Nanobody design against an archaeal nucleotidyltransferase domain-containing protein

The target is a nucleotidyltransferase domain-containing protein from Archaea, or possibly one domain of it: MGEEERIDAILIWGSYAKREESARSDVDICIVAPGVDPYLLYKRTLKVGGLDGRLDIKIFELLPLYLKMEVIRDHEIIYARDRLRLYEYFYFFRKLWADQKRRQRL

The starting nanobody, numbered sequentially rather than by an antibody scheme: DVQLQESGGGLVQAGGSLRLSCAASGSFENFLIVGWWRQAPGKEREFVARIDILDDIELADSVKGRFTISIDSAENTLALQMNRLKPEDTAVYYCFAIDARVYWGQGTQVTVSS

Every structure and every effect on binding described here is a computed prediction, not a measurement.

With N30Y in CDR1 and D56P in CDR2, predicted affinity stays about where it is. The tyrosine keeps the contact with target K47, reaches G50 and forms a backbone hydrogen bond with G49, while binder E29 gains a salt bridge to target K47. The proline rests on target R6 as the aspartate does. The added contacts bring no clear benefit, so the starting design remains the current lead.

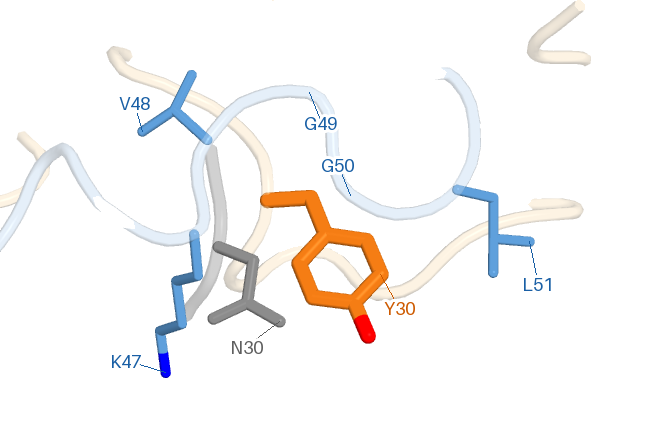
N30Y beside target K47, G49 and G50, with the old side chain gray, the new one orange and target residues blue. These views use one predicted model apiece and draw its polar contacts as dashes; a bond that most other predictions lack is treated as absent in the text.

Introduce D56K with the CDR3 mutation I98L and the result is a decline in predicted binding. The lysine touches target E5 as well as R6, placing a positive charge near an arginine. The leucine lies against target I78 instead of Y79, and binder L32 loses target I31. Either charge repulsion or the shifted packing could be responsible.

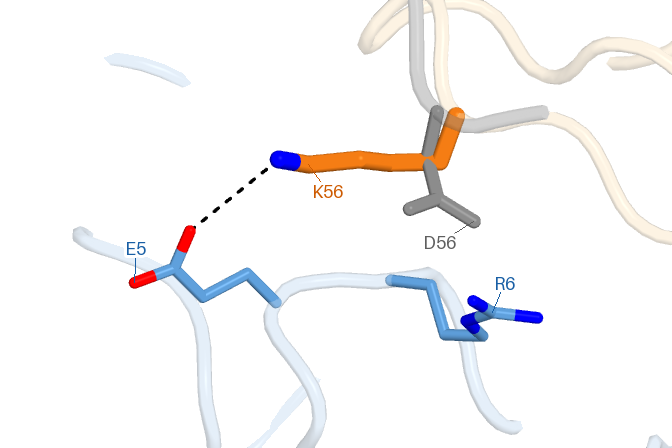
D56K beside target E5 and R6.

The predicted outcome for L54Y with I98N, compared with the current lead, is a large loss. In the lead, L54 in CDR2 sits against target V36 and L41, and binder I98 against target Y79. The variant cannot be placed reliably, so it is only an inference that a bulky ring and a polar amide suit these hydrophobic contacts poorly.

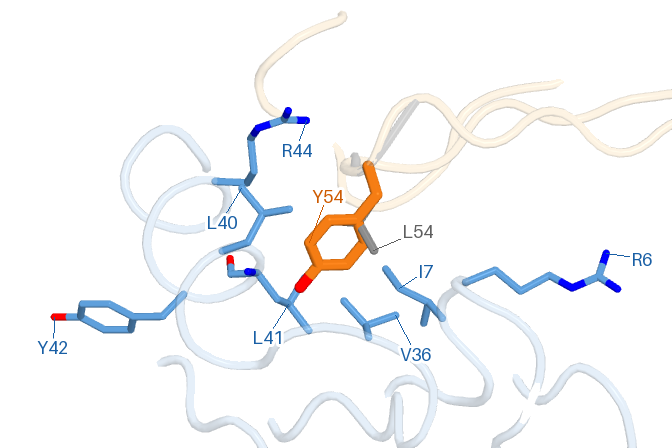
L54Y laid onto the earlier design's pose, near target V36, L40 and L41.

For the L54F and E58D variant, computed affinity falls far below the lead's. Phenylalanine puts a rigid ring where leucine meets target V36 and L41, and aspartate shortens the side chain that pairs with target R6. No dependable complex emerges to show which change matters.

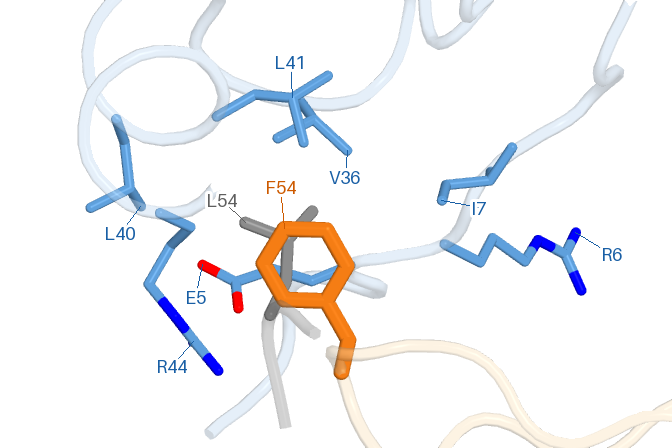
L54F near target V36, L40 and L41.

Combining N30H with I53Y leaves predicted binding greatly diminished. In the lead, binder N30 touches target K47, while binder I53 lies along target R44 and hydrogen bonds to it through the backbone. Tyrosine may be too large there, but the variant's placement is too uncertain to tell.

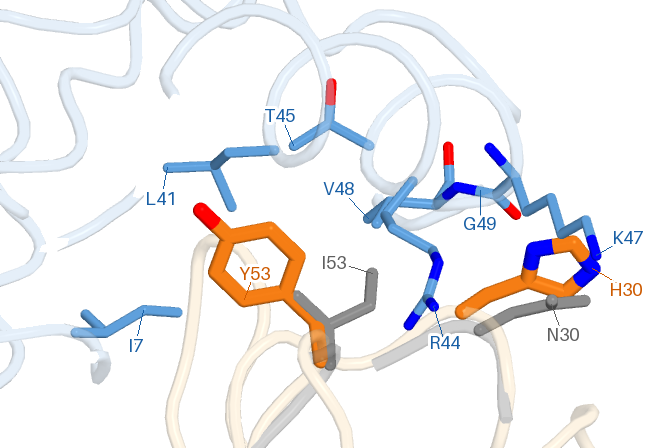
I53Y and N30H laid onto the earlier design's pose, near target R44, T45 and K47.

With D52W in CDR2 and V102I in CDR3, affinity is expected to drop sharply. Binder D52 hydrogen bonds to the backbone of target I7, whereas binder V102 only grazes target I78. Putting tryptophan in place of a small polar group seems the likelier cause, though there is no trustworthy model of the complex to confirm it.

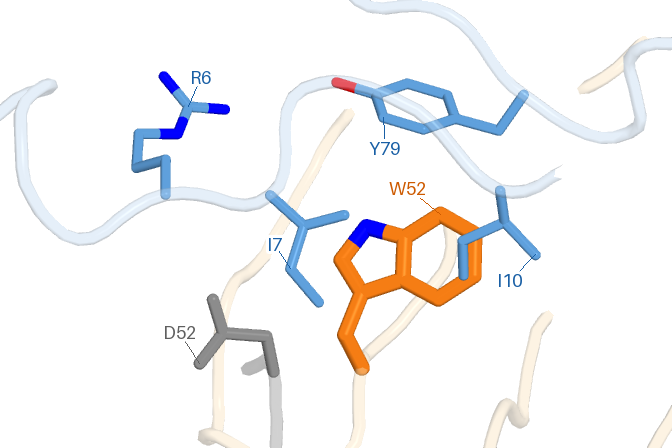
D52W near target I7, I10 and Y79.

Introduce L54F with D55G and modelled binding declines steeply. The ring again replaces the leucine that meets target V36 and L41, and glycine removes the carboxylate that pairs with target R44. Glycine may also loosen CDR2, but the variant has no well-defined binding position from which to judge.

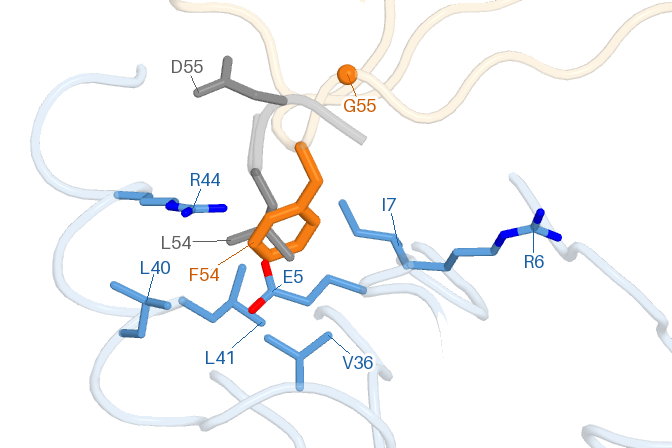
L54F and D55G near target V36, L41 and R44.

The predicted outcome for L54M with R101I, set against the current lead, is a gain. Methionine keeps target V36 and L41 and extends to L40 and R44, suggesting that a flexible, unbranched chain follows this helix better than leucine. In CDR3, the isoleucine gives up the arginine's contact with target L51 and finds no stable replacement. The contacts point to M54, although the mutations are not tested apart. Both pass into the new lead.

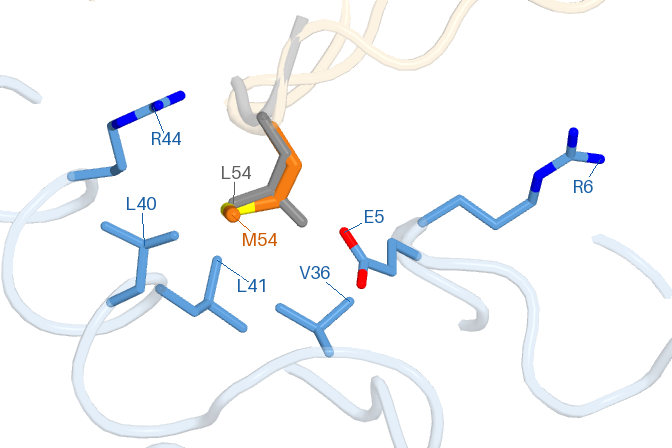
L54M among target V36, L40, L41 and R44.

For the L32M and E58L variant, predicted affinity falls a long way. In the lead, L32 in CDR1 nestles among target I10, I31 and V48, and binder E58 forms salt bridges with target R6 and R81. The pair reshapes a hydrophobic contact and removes a complementary charge. Either could hurt, and the variant's own contacts cannot be established.

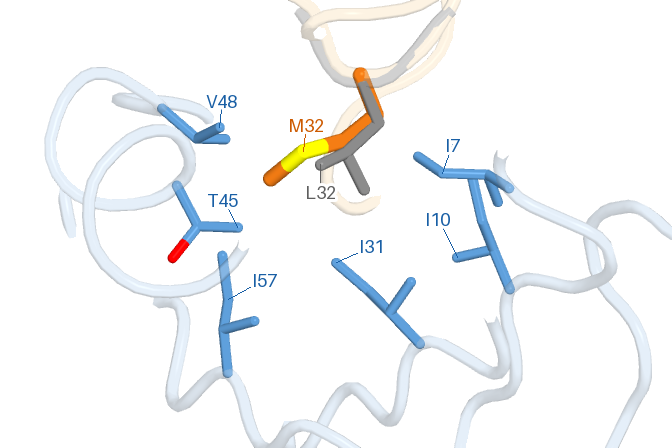
L32M laid onto the earlier design's pose, near target I10, I31 and V48.

Combining R50P with A100K leaves computed binding much weaker. Binder R50, in CDR2, lies against target Y79 and hydrogen bonds to it, while proline hardly reaches it. In CDR3, alanine meets target I29 and L55, and lysine meets V27 and L55. The lost hydrogen bond and a charge on a hydrophobic surface are both plausible costs, as is the loss of the salt bridge from binder D56 to target R6.

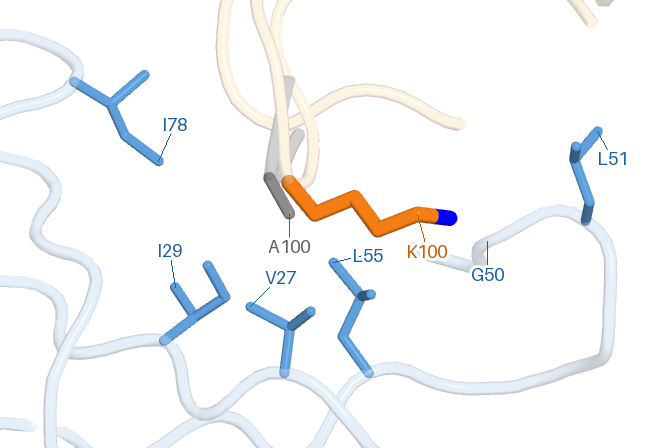
A100K near target V27, I29 and L55.

With D99L and I101R, both in CDR3, affinity is expected to increase. The aspartate touches only target L55, whereas leucine also reaches I29 and V48, a hydrophobic patch that probably prefers an uncharged partner. The restored arginine only brushes target I78, so the leucine looks the likelier contributor. Binder N30 loses target K47 and binder L32 loses target V48, yet this variant becomes the current lead.

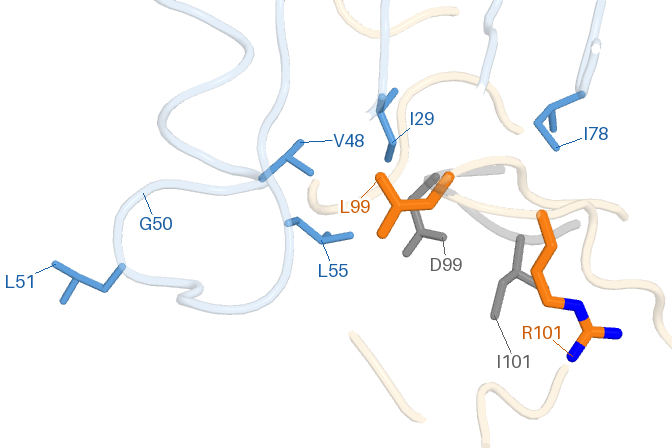
D99L and I101R near target I29, V48, L55 and I78.

Introduce L32I with M54D and the result is a severe decline in predicted binding, with no reliable placement on the target. Isoleucine moves the branch point of the side chain that meets target I10 and I31. Aspartate puts a short, charged group where methionine covers target V36, L40 and L41, which is probably costly even with R44 nearby.

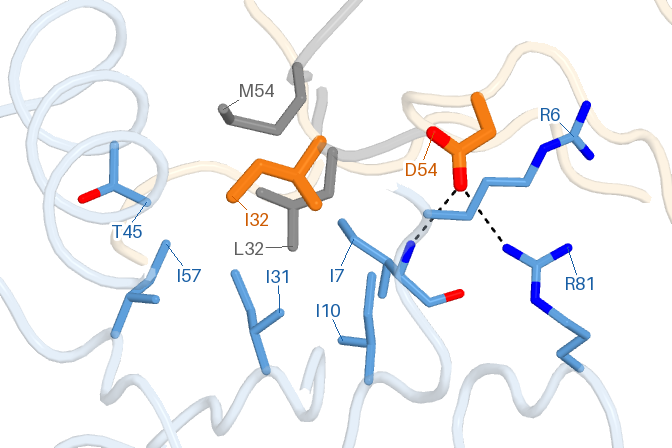
L32I and M54D, with target I7, I10, I31 and T45.

The computed outcome for M54F with A100S, relative to the lead, is a heavy loss. Phenylalanine keeps target V36 and L41 but trades L40 and R44 for R6 and I7. Binder D55 loses its salt bridge to target R44, and binder D56 switches from target R6 to R81. Serine, like the alanine in this lead, makes only glancing contact, so the disturbance of CDR2 is the more apparent explanation.

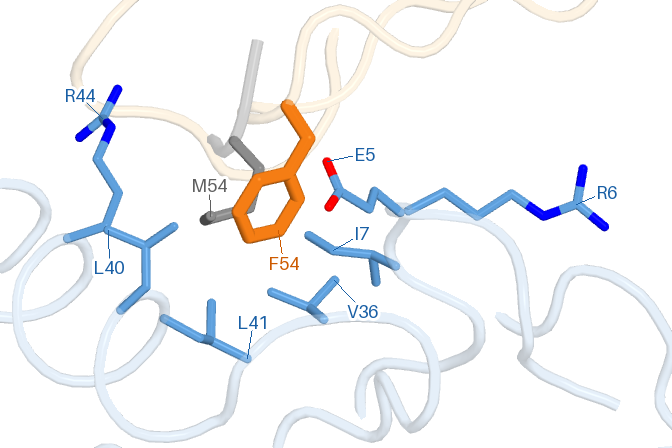
M54F among target R6, I7, V36 and L41.

For the R50F and A100G variant, modelled affinity falls sharply. Phenylalanine cannot supply the arginine's hydrogen bond to target Y79, although it removes a positive charge near target R81. Glycine deletes a lightly engaged methyl group and may make CDR3 more mobile. The predicted complex is too uncertain to separate these effects.

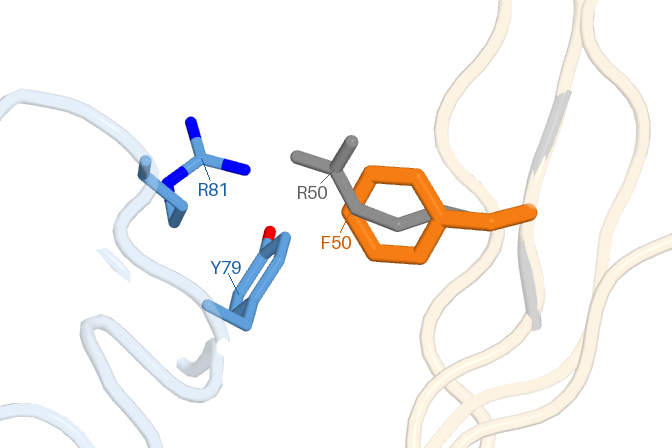
R50F laid onto the earlier design's pose, beside target Y79 and R81.

Combining D52E with D56Y enhances predicted binding. In the lead, binder D52 simply rests against target I7, while the longer glutamate hydrogen bonds to that residue's backbone and forms a salt bridge with target R81. Tyrosine gives up the aspartate's salt bridge to target R6 but lies across both E5 and R6. Nearby, binder L32 regains target V48, binder I53 reaches target L41 and binder M54 reaches target E5. Longer reach and broader packing may both help, and both mutations enter the current lead.

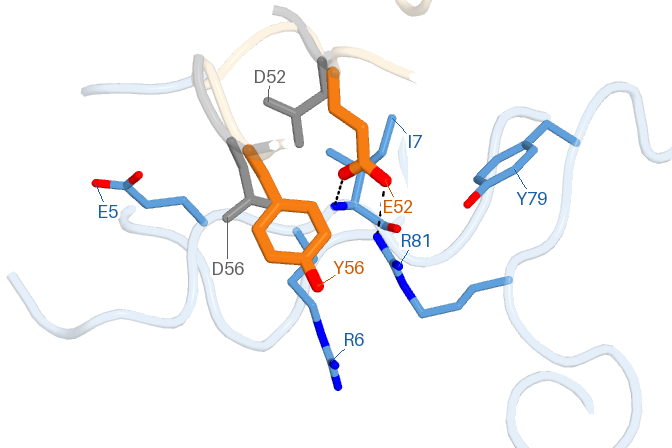
D52E and D56Y near target E5, R6, I7 and R81.

With I98P and L99F, affinity is expected to decrease greatly. Position 98 moves from target Y79 to I78, position 99 moves from target L55 to G50, and binder L32 loses target I31. A proline next to a bulky ring probably reshapes CDR3, and new contacts from binder N30 and I53 do not compensate.

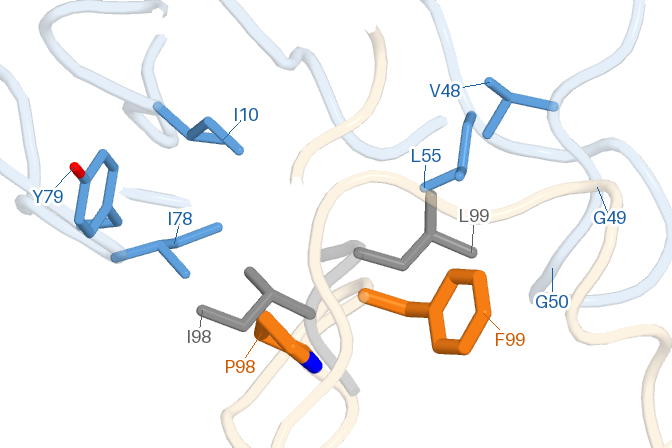
L99F and I98P near target G50, L55, I78 and Y79.

Introduce M54F with Y56S and computed binding declines steeply. Here phenylalanine keeps target V36, L40, L41 and R44, losing only E5. Serine retains just a faint touch on target E5, where tyrosine covers E5 and R6. That lost cover may explain part of the result, but the ring could also fit less well than its contacts imply.

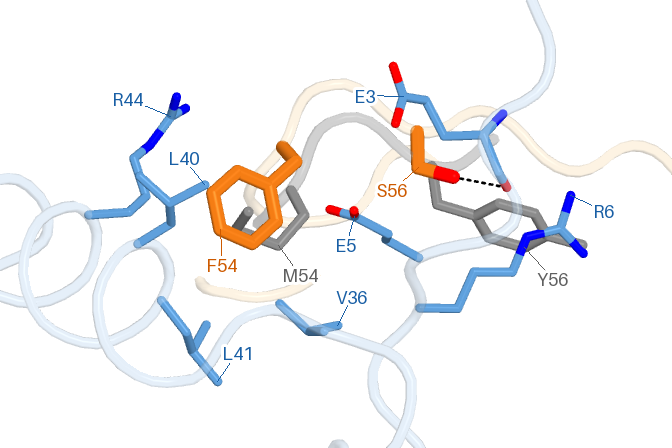
M54F and Y56S near target E5, R6, L41 and R44.

The predicted outcome for E52G with M54L, against the current lead, is a large loss. Glycine removes the side chain that links to target I7 and R81, and leucine restores a residue that covers less of the target helix in the starting design. With no credible bound arrangement for the variant, the share of each is unknown.

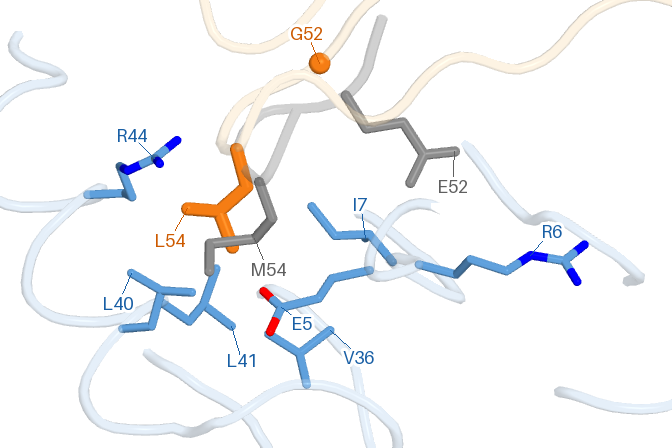
M54L and E52G near target I7, V36, L41 and R44.

Combining M54F with L99D leaves modelled binding greatly diminished. Phenylalanine keeps the helix contacts but loses target E5, while binder D55 loses its salt bridge to target R44 and binder I33 loses target I7. Aspartate only skims the mostly hydrophobic surface where leucine holds target L55. Both changes plausibly contribute, and neither is kept.

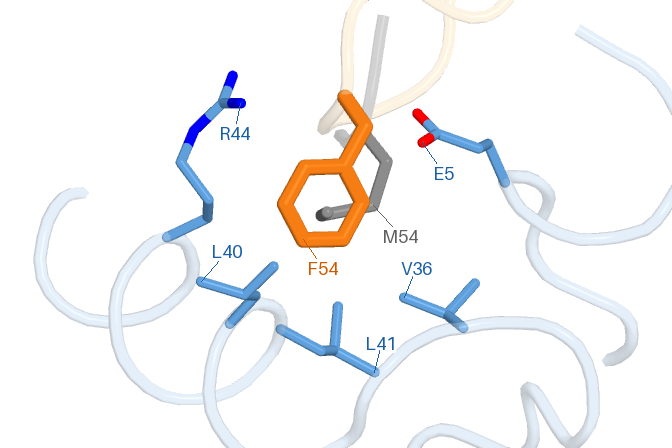
M54F among target V36, L40, L41 and R44.

The best design overall carries D52E, L54M, D56Y and D99L, with position 101 back at arginine. It is predicted to bind far better than the starting nanobody, and its interface is modelled with confidence.

Its sequence: DVQLQESGGGLVQAGGSLRLSCAASGSFENFLIVGWWRQAPGKEREFVARIEIMDYIELADSVKGRFTISIDSAENTLALQMNRLKPEDTAVYYCFAILARVYWGQGTQVTVSS

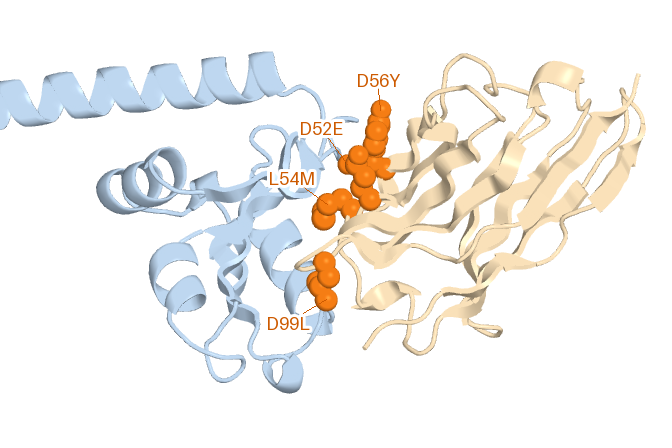
The whole final complex, with the target pale blue, the binder pale orange and side chains that differ from the start as orange spheres.

The predictions favor a binder that covers the target's hydrophobic strand and helix residues with aliphatic side chains and meets the nearby arginines with acids. CDR2 carries much of the interface. The favored combination has glutamate at 52 for the backbone of target I7 and for R81, isoleucine at 53 and flexible methionine at 54 along the target helix around L41 and R44, aspartate at 55 for target R44, and tyrosine at 56 over target E5 and R6. Binder R50 supplies a hydrogen bond to target Y79. In CDR1, L32 and I33 together cover target I7, I10, I31, V48 and Y79. In CDR3, isoleucine at 98 holds target Y79 and leucine at 99 holds target L55.

Because every variant pairs two mutations, the cautions are inferences. The best supported is to avoid an aromatic ring at binder position 54, which accompanies a large predicted loss each time it appears. The predictions also disfavor variants with aspartate at 54 or 99, lysine at 100, tryptophan or glycine at 52, glycine at 55 or serine at 56, and those that replace binder L32, R50, E58 or I98.